The starting design was a 112-residue nanobody modelled against RusA, a prophage-encoded Holliday junction resolvase from Deinococcus. Nothing here was measured: all structures and effects on binding are computational predictions.

Target sequence: MNPITLTLKGRPRSTKNSRKIIRVNGKPRSVMSDSAAAWITSARASLKKQWKGRPLQHAIHLHVHAVFCDRHSLPDPDNCMNAVLDALKSIVLRDDNLTWVPSFAFSHEVTPGAKECLVLTLSEAV

Starting nanobody: EVQLVESGGGLVQAGGSLRLSCVASGIDVEDDLLAWYRQPPGNERDWVATIVASYTNYADSVKGRFTVSRDNAKNTLYLQMNSLEPEDTATYYCWDFDSDIWGQGTLVTVSS

Predicted starting complex, target first:
Amino acid sequence: MNPITLTLKGRPRSTKNSRKIIRVNGKPRSVMSDSAAAWITSARASLKKQWKGRPLQHAIHLHVHAVFCDRHSLPDPDNCMNAVLDALKSIVLRDDNLTWVPSFAFSHEVTPGAKECLVLTLSEAV
Amino acid sequence: EVQLVESGGGLVQAGGSLRLSCVASGIDVEDDLLAWYRQPPGNERDWVATIVASYTNYADSVKGRFTVSRDNAKNTLYLQMNSLEPEDTATYYCWDFDSDIWGQGTLVTVSS
Repeated sequence: MNPITLTLKGRPRSTKNSRKIIRVNGKPRSVMSDSAAAWITSARASLKKQWKGRPLQHAIHLHVHAVFCDRHSLPDPDNCMNAVLDALKSIVLRDDNLTWVPSFAFSHEVTPGAKECLVLTLSEAV
Repeated sequence: EVQLVESGGGLVQAGGSLRLSCVASGIDVEDDLLAWYRQPPGNERDWVATIVASYTNYADSVKGRFTVSRDNAKNTLYLQMNSLEPEDTATYYCWDFDSDIWGQGTLVTVSS
């Protein structure tokens, strides 16, 4: 298959490092922070606009290239990948496990002035 | 308001070269993610190339033959197309991600 390109605005926030504790009926619960939830919600909306039809029916290789505008609070690569996979799940991908995403790669740059974004490239799994 | 205007298309023989231009207004080509797409006659629009900051990427069918670049002083995106094949015949569009604006397109016809 030809590679598929998808693009997402901004920088993802890690769900691991962004969780907060709230109380529901007096019980503590760990939930995603407001900033992490907002990014994923916006990313999912953007993906639904870019992606029509059902999730891919075959395994893929995922490459994520992240463009940041400065070095303040740069997210770890695993946090970026987790957020991207959460956004893709059930829209572009059937699931984010090794059956559907047997391999992935991450690259980044810090370029002052650039609008922060992620470039996703989905290609045939080997 | 964002506007993108493509130019440089035309008729060329197989093996030839063309450089397409996309002049932008309402954005700075230096800051934005920009892409080239093409629509072959009777077909859907296909991704060709992406440029953002220092990153470039290409569809497999054009890799090694096409080069995307920009001139920030002229606020212009380029697509240098070398070793053209009849399968490259299409209307070529530039696209700005942030605004989701497309240009009007420029036709490239590659004869055998």

Residues are numbered sequentially along each chain, not by an antibody scheme. The nanobody lay across several target strands and their adjoining loops. In CDR1, D31 and D32 met target K115, and L33 rested on T7. CDR2 ran alongside target E109 and reached H63, H65, V67, T111, V119 and T121. CDR3 covered target T7 to K9 and formed salt bridges with K9, K49 and K115, while framework residues W47 and D60 touched target T5 and P3.

Each design below was compared with the parent sequence, meaning the best one found up to that point.

## Design 1: A53→L

A53→L, in CDR2, was predicted to diminish binding sharply. The alanine had sat against target T111, and with leucine the complex could not be modelled reliably. A methyl group can fit where a longer, branched side chain cannot, so crowding was a plausible cause.

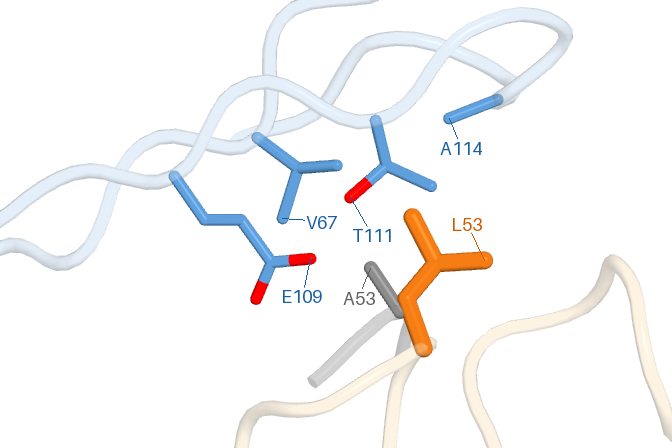
A53→L near target V67, E109, T111 and A114, with the old side chain in gray, the new one in orange and target residues in blue. Dashes in these pictures mark polar contacts in a single prediction; the discussion ignores those that don't recur across predictions.

## Design 2: Y55→N

The CDR2 substitution Y55→N was far inferior by the score. The tyrosine had lain against target H63, H65 and V119 while its backbone hydrogen-bonded to E109. Asparagine gave no dependable binding geometry, perhaps because a small amide cannot cover the surface spanned by an aromatic ring.

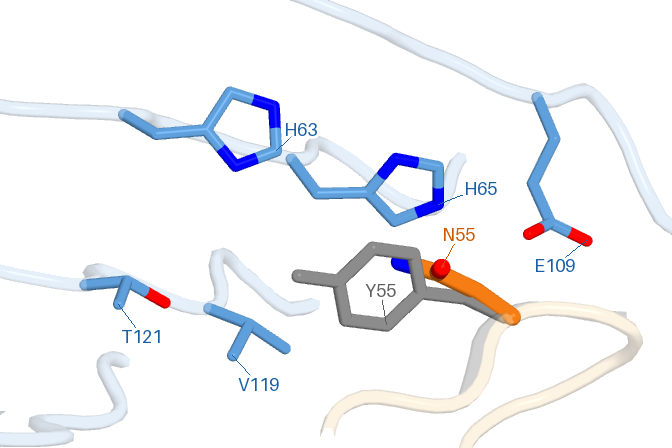
Y55→N laid onto the earlier design's pose, with target H63, H65, E109, V119 and T121.

## Design 3: D32→I

D32→I, in CDR1, was predicted to diminish binding. The aspartate had nestled against target K115 and formed a salt bridge with it, whereas isoleucine only grazed the lysine. Nearby, binder D31 gained contact with target A114, but binder D98 stopped packing against K115. Losing the charge pair probably loosened the hold on this loop.

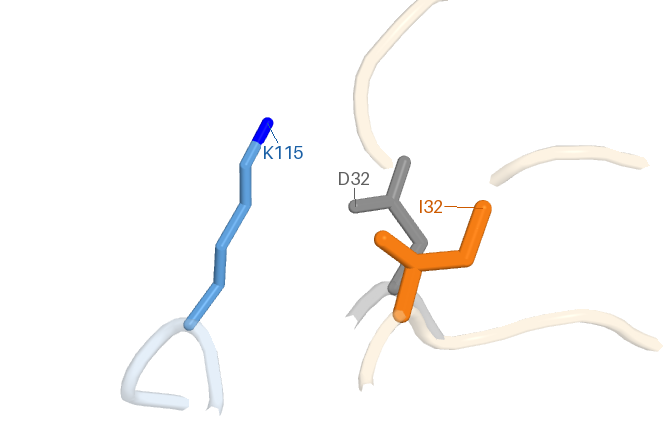
D32→I beside target K115.

## Design 4: D31→Y

D31→Y, also in CDR1, was predicted to boost binding. The aspartate's contact had been a hydrogen bond between its backbone and that of target K115. Tyrosine preserved this and laid its ring against target G113 and A114, whose minimal side chains leave the loop accessible. The gain could have come from that packing, from removing an unpaired charge, or both. This design became the parent sequence.

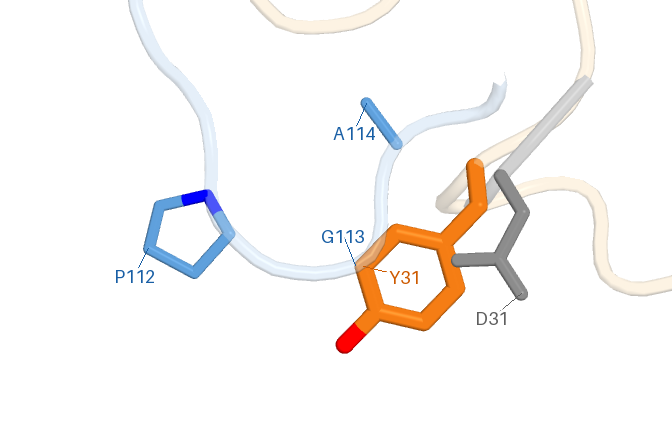
D31→Y with target P112, G113 and A114.

## Design 5: Y55→K

With Y55→K, predicted binding fell steeply. Tyrosine's contacts with target H63, H65 and V119 gave way to an uncertain placement of the nanobody. Lysine has length, but its flexible, charged side chain was probably a poor replacement for a flat ring.

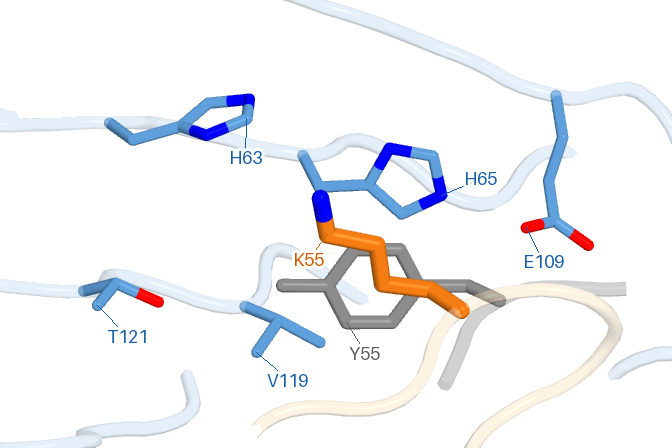
Y55→K among target H63, H65, E109, V119 and T121.

## Design 6: D32→Q

D32→Q was inferior by the score. Like isoleucine, glutamine made only glancing contact with target K115 and could not supply the salt bridge. Since a polar and a nonpolar replacement both fell short, the negative charge seemed to be what mattered.

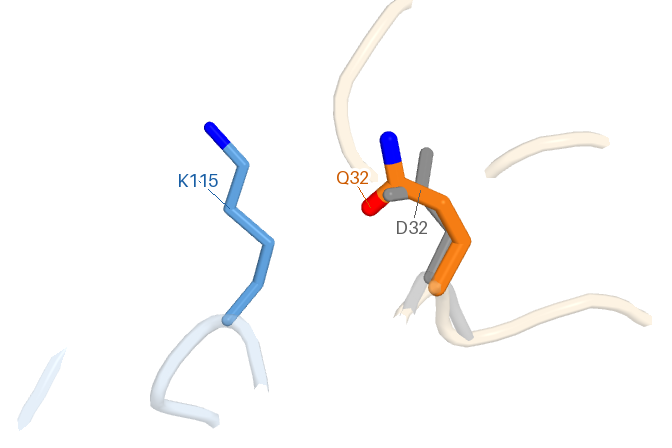
D32→Q next to target K115.

## Design 7: N57→D

The CDR2 substitution N57→D was predicted to diminish binding. Both residues hydrogen-bonded to target T121, so the contacts did not explain the decline. One possibility is that a carboxylate costs more than a neutral amide to draw out of water.

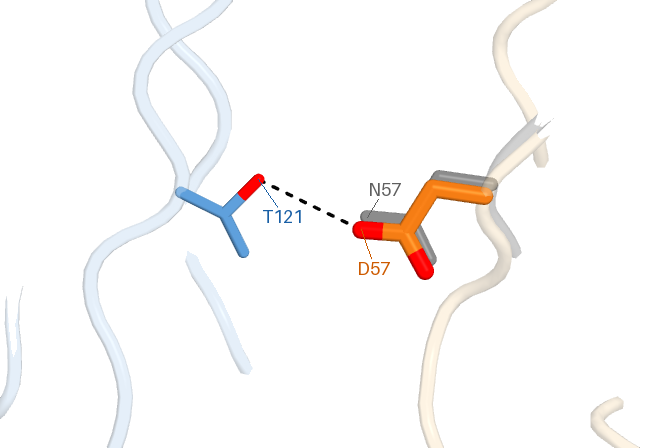
N57→D beside target T121.

## Design 8: F97→D

F97→D, in CDR3, proved far inferior by the score. Phenylalanine had stretched across target T7, L8 and K9. Aspartate touched only T7, and although it formed a hydrogen bond there, this apparently could not repay the loss of broad nonpolar contact.

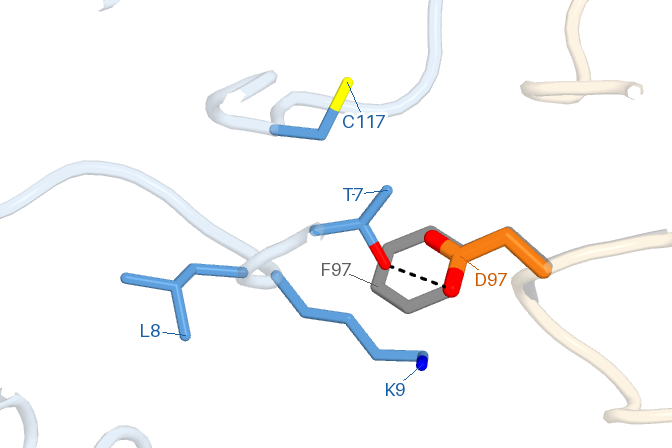
F97→D with target T7, L8, K9 and C117.

## Design 9: D98→S

D98→S, in CDR3, left predicted binding essentially unchanged, and the parent sequence was retained. The aspartate had formed salt bridges with target K9 and K115. Serine lost both, but kept the backbone hydrogen bond to K9 and the packing against K115, to which it also hydrogen-bonded. Unlike at position 32, the charge appeared dispensable.

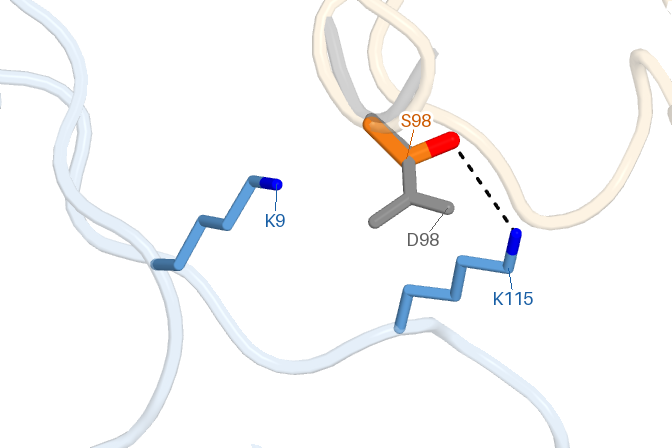
D98→S with target K9 and K115.

## Design 10: S54→H

By the score, the CDR2 substitution S54→H was level with the parent sequence, and it was not carried forward. Histidine maintained serine's backbone and side-chain hydrogen bonds to target E109, adding a hydrogen bond and packing with T111. The position evidently had room, but extra contacts brought no clear predicted benefit.

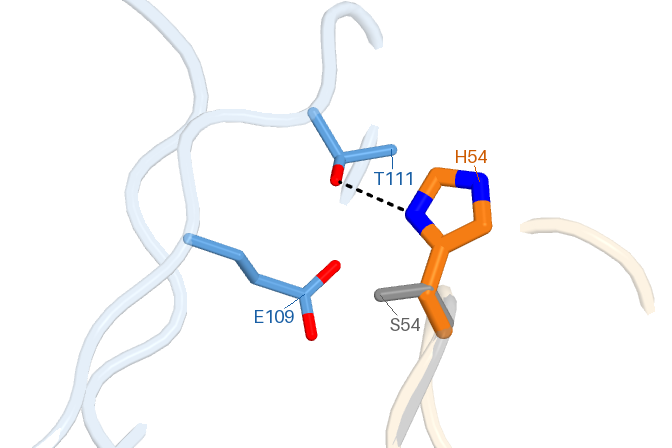
S54→H with target E109 and T111.

## Design 11: Y55→E

Y55→E was predicted to diminish binding greatly. With glutamate in place of the ring that had covered target H63, H65 and V119, no trustworthy complex emerged. Repulsion from target E109 may have contributed, but lysine had also fared badly, making the missing ring the simpler explanation.

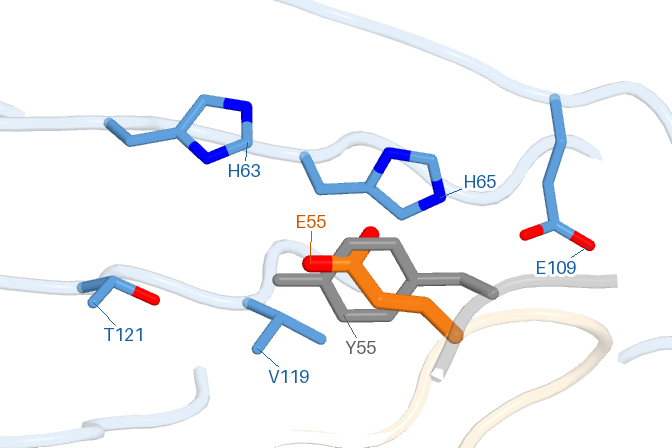
Y55→E among target H63, H65, E109, V119 and T121.

## Design 12: Y55→T

The design carrying Y55→T was markedly inferior by the score, and its position on the target was unresolved. Threonine offers a hydroxyl and a methyl group, but was probably too short to bridge target H63, H65 and V119 as tyrosine had.

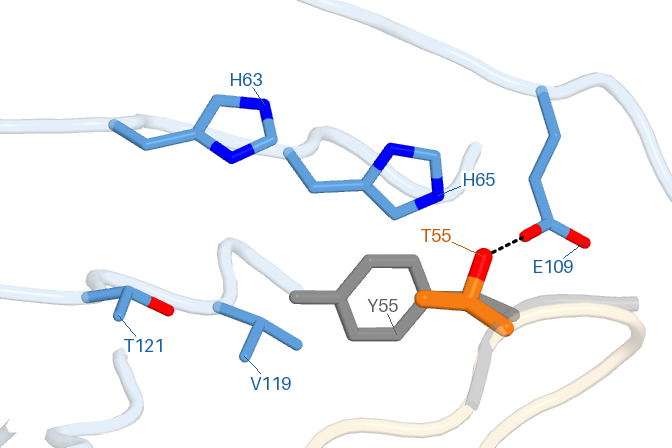
Y55→T with target H63, H65, E109, V119 and T121.

## Design 13: Y55→Q

For Y55→Q, the prediction was a large loss of binding, again without a reliable model of the complex. Glutamine reaches further than asparagine and carries no charge, yet it did not stand in for tyrosine. Together, these polar replacements suggested that the target's histidines and V119 favored a broad aromatic face.

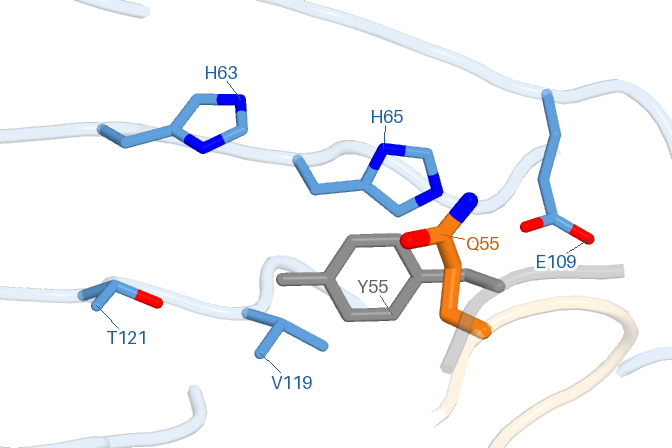
Y55→Q near target H63, H65, E109, V119 and T121.

## Design 14: L33→F

L33→F, in CDR1, was predicted to diminish binding severely. In the parent sequence, leucine fitted against target T7 and C117; with phenylalanine, the nanobody could not be placed with confidence. Both side chains are hydrophobic, which pointed to the ring's size or shape as the likely problem.

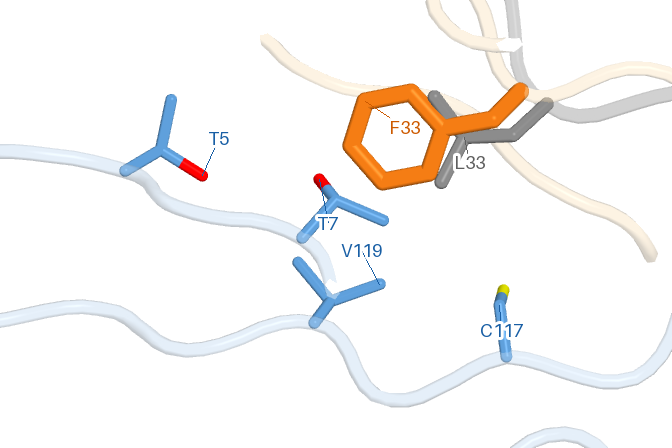
L33→F with target T5, T7, C117 and V119.

## Design 15: D98→F

D98→F was superior by the score. It gave up the salt bridges to target K9 and K115 and the backbone hydrogen bond to K9, and instead packed against both lysines and C117. Lysine has a long hydrocarbon stem that can support an aromatic ring. Serine had already suggested that the charge was expendable, so the added nonpolar contact plausibly supplied the gain. This design, retaining Y31, became the parent sequence.

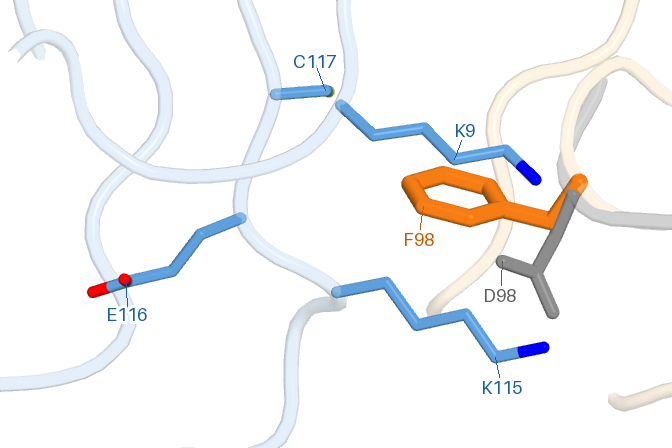
D98→F with target K9, K115, E116 and C117.

## Design 16: E30→K

The CDR1 charge reversal E30→K made no appreciable difference to predicted binding and was not kept. Neither side chain made lasting contact with the target, consistent with a position outside the interface.

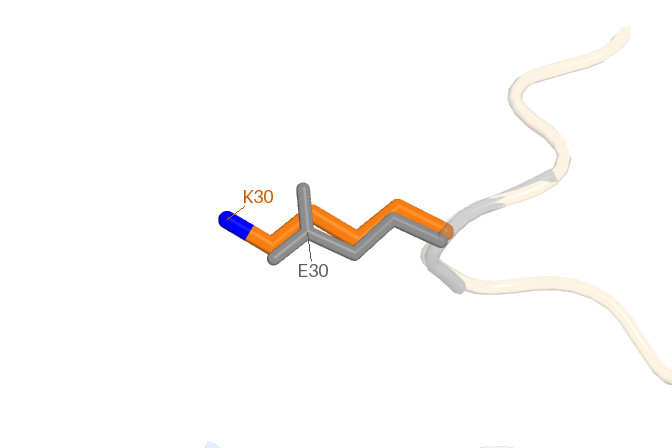
E30→K, with no target residue close enough to be drawn.

## Design 17: Y31→A

Y31→A was comparable to the parent sequence by the score, so tyrosine stayed. Alanine lost the packing against target G113 and A114 but preserved the backbone hydrogen bond to K115. The ring therefore seemed unnecessary, at least with F98 present, and the earlier gain may have owed more to removing aspartate.

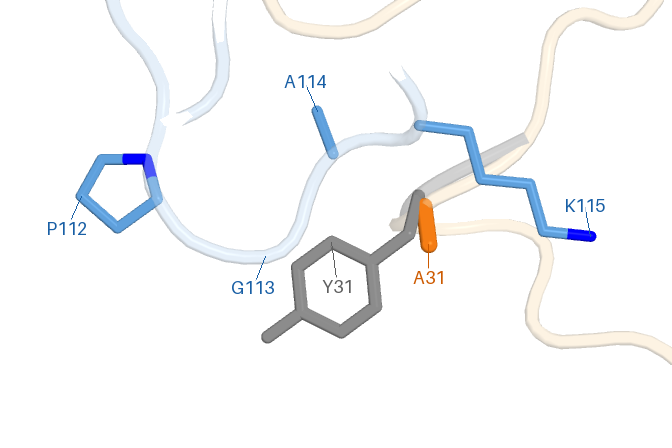
Y31→A with target P112, G113, A114 and K115.

## The resulting design

The best design overall was design 15, carrying D31→Y + D98→F. It was far superior to the starting nanobody by the score, and its interface was modelled with confidence.

Final nanobody: EVQLVESGGGLVQAGGSLRLSCVASGIDVEYDLLAWYRQPPGNERDWVATIVASYTNYADSVKGRFTVSRDNAKNTLYLQMNSLEPEDTATYYCWDFFSDIWGQGTLVTVSS

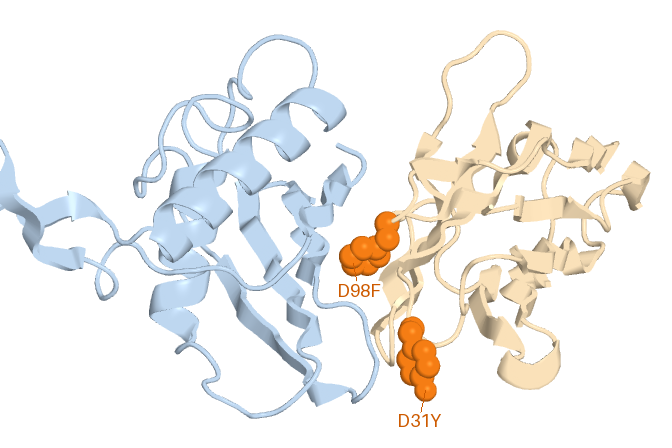
The final complex, with the target in pale blue, the binder in pale orange and the side chains of D31→Y + D98→F as orange spheres.

## What this target wants from a binder

The predictions favored aromatic side chains at three binder positions: Y55 over target H63, H65 and V119; F97 along target T7 to K9; and F98 against target K9, K115 and C117. They also favored a negative charge at binder position 32, paired with target K115, and neutral asparagine over aspartate at position 57, facing target T121.

Binder position 31 bonded to target K115 through its backbone and accepted tyrosine or alanine. Position 54 bonded to target E109 as either serine or histidine, and position 30 tolerated either charge.

The changes to avoid, according to the predictions, were added bulk at binder A53 or L33, small or flexible polar replacements for Y55, aspartate in place of F97, and loss of the charge at D32.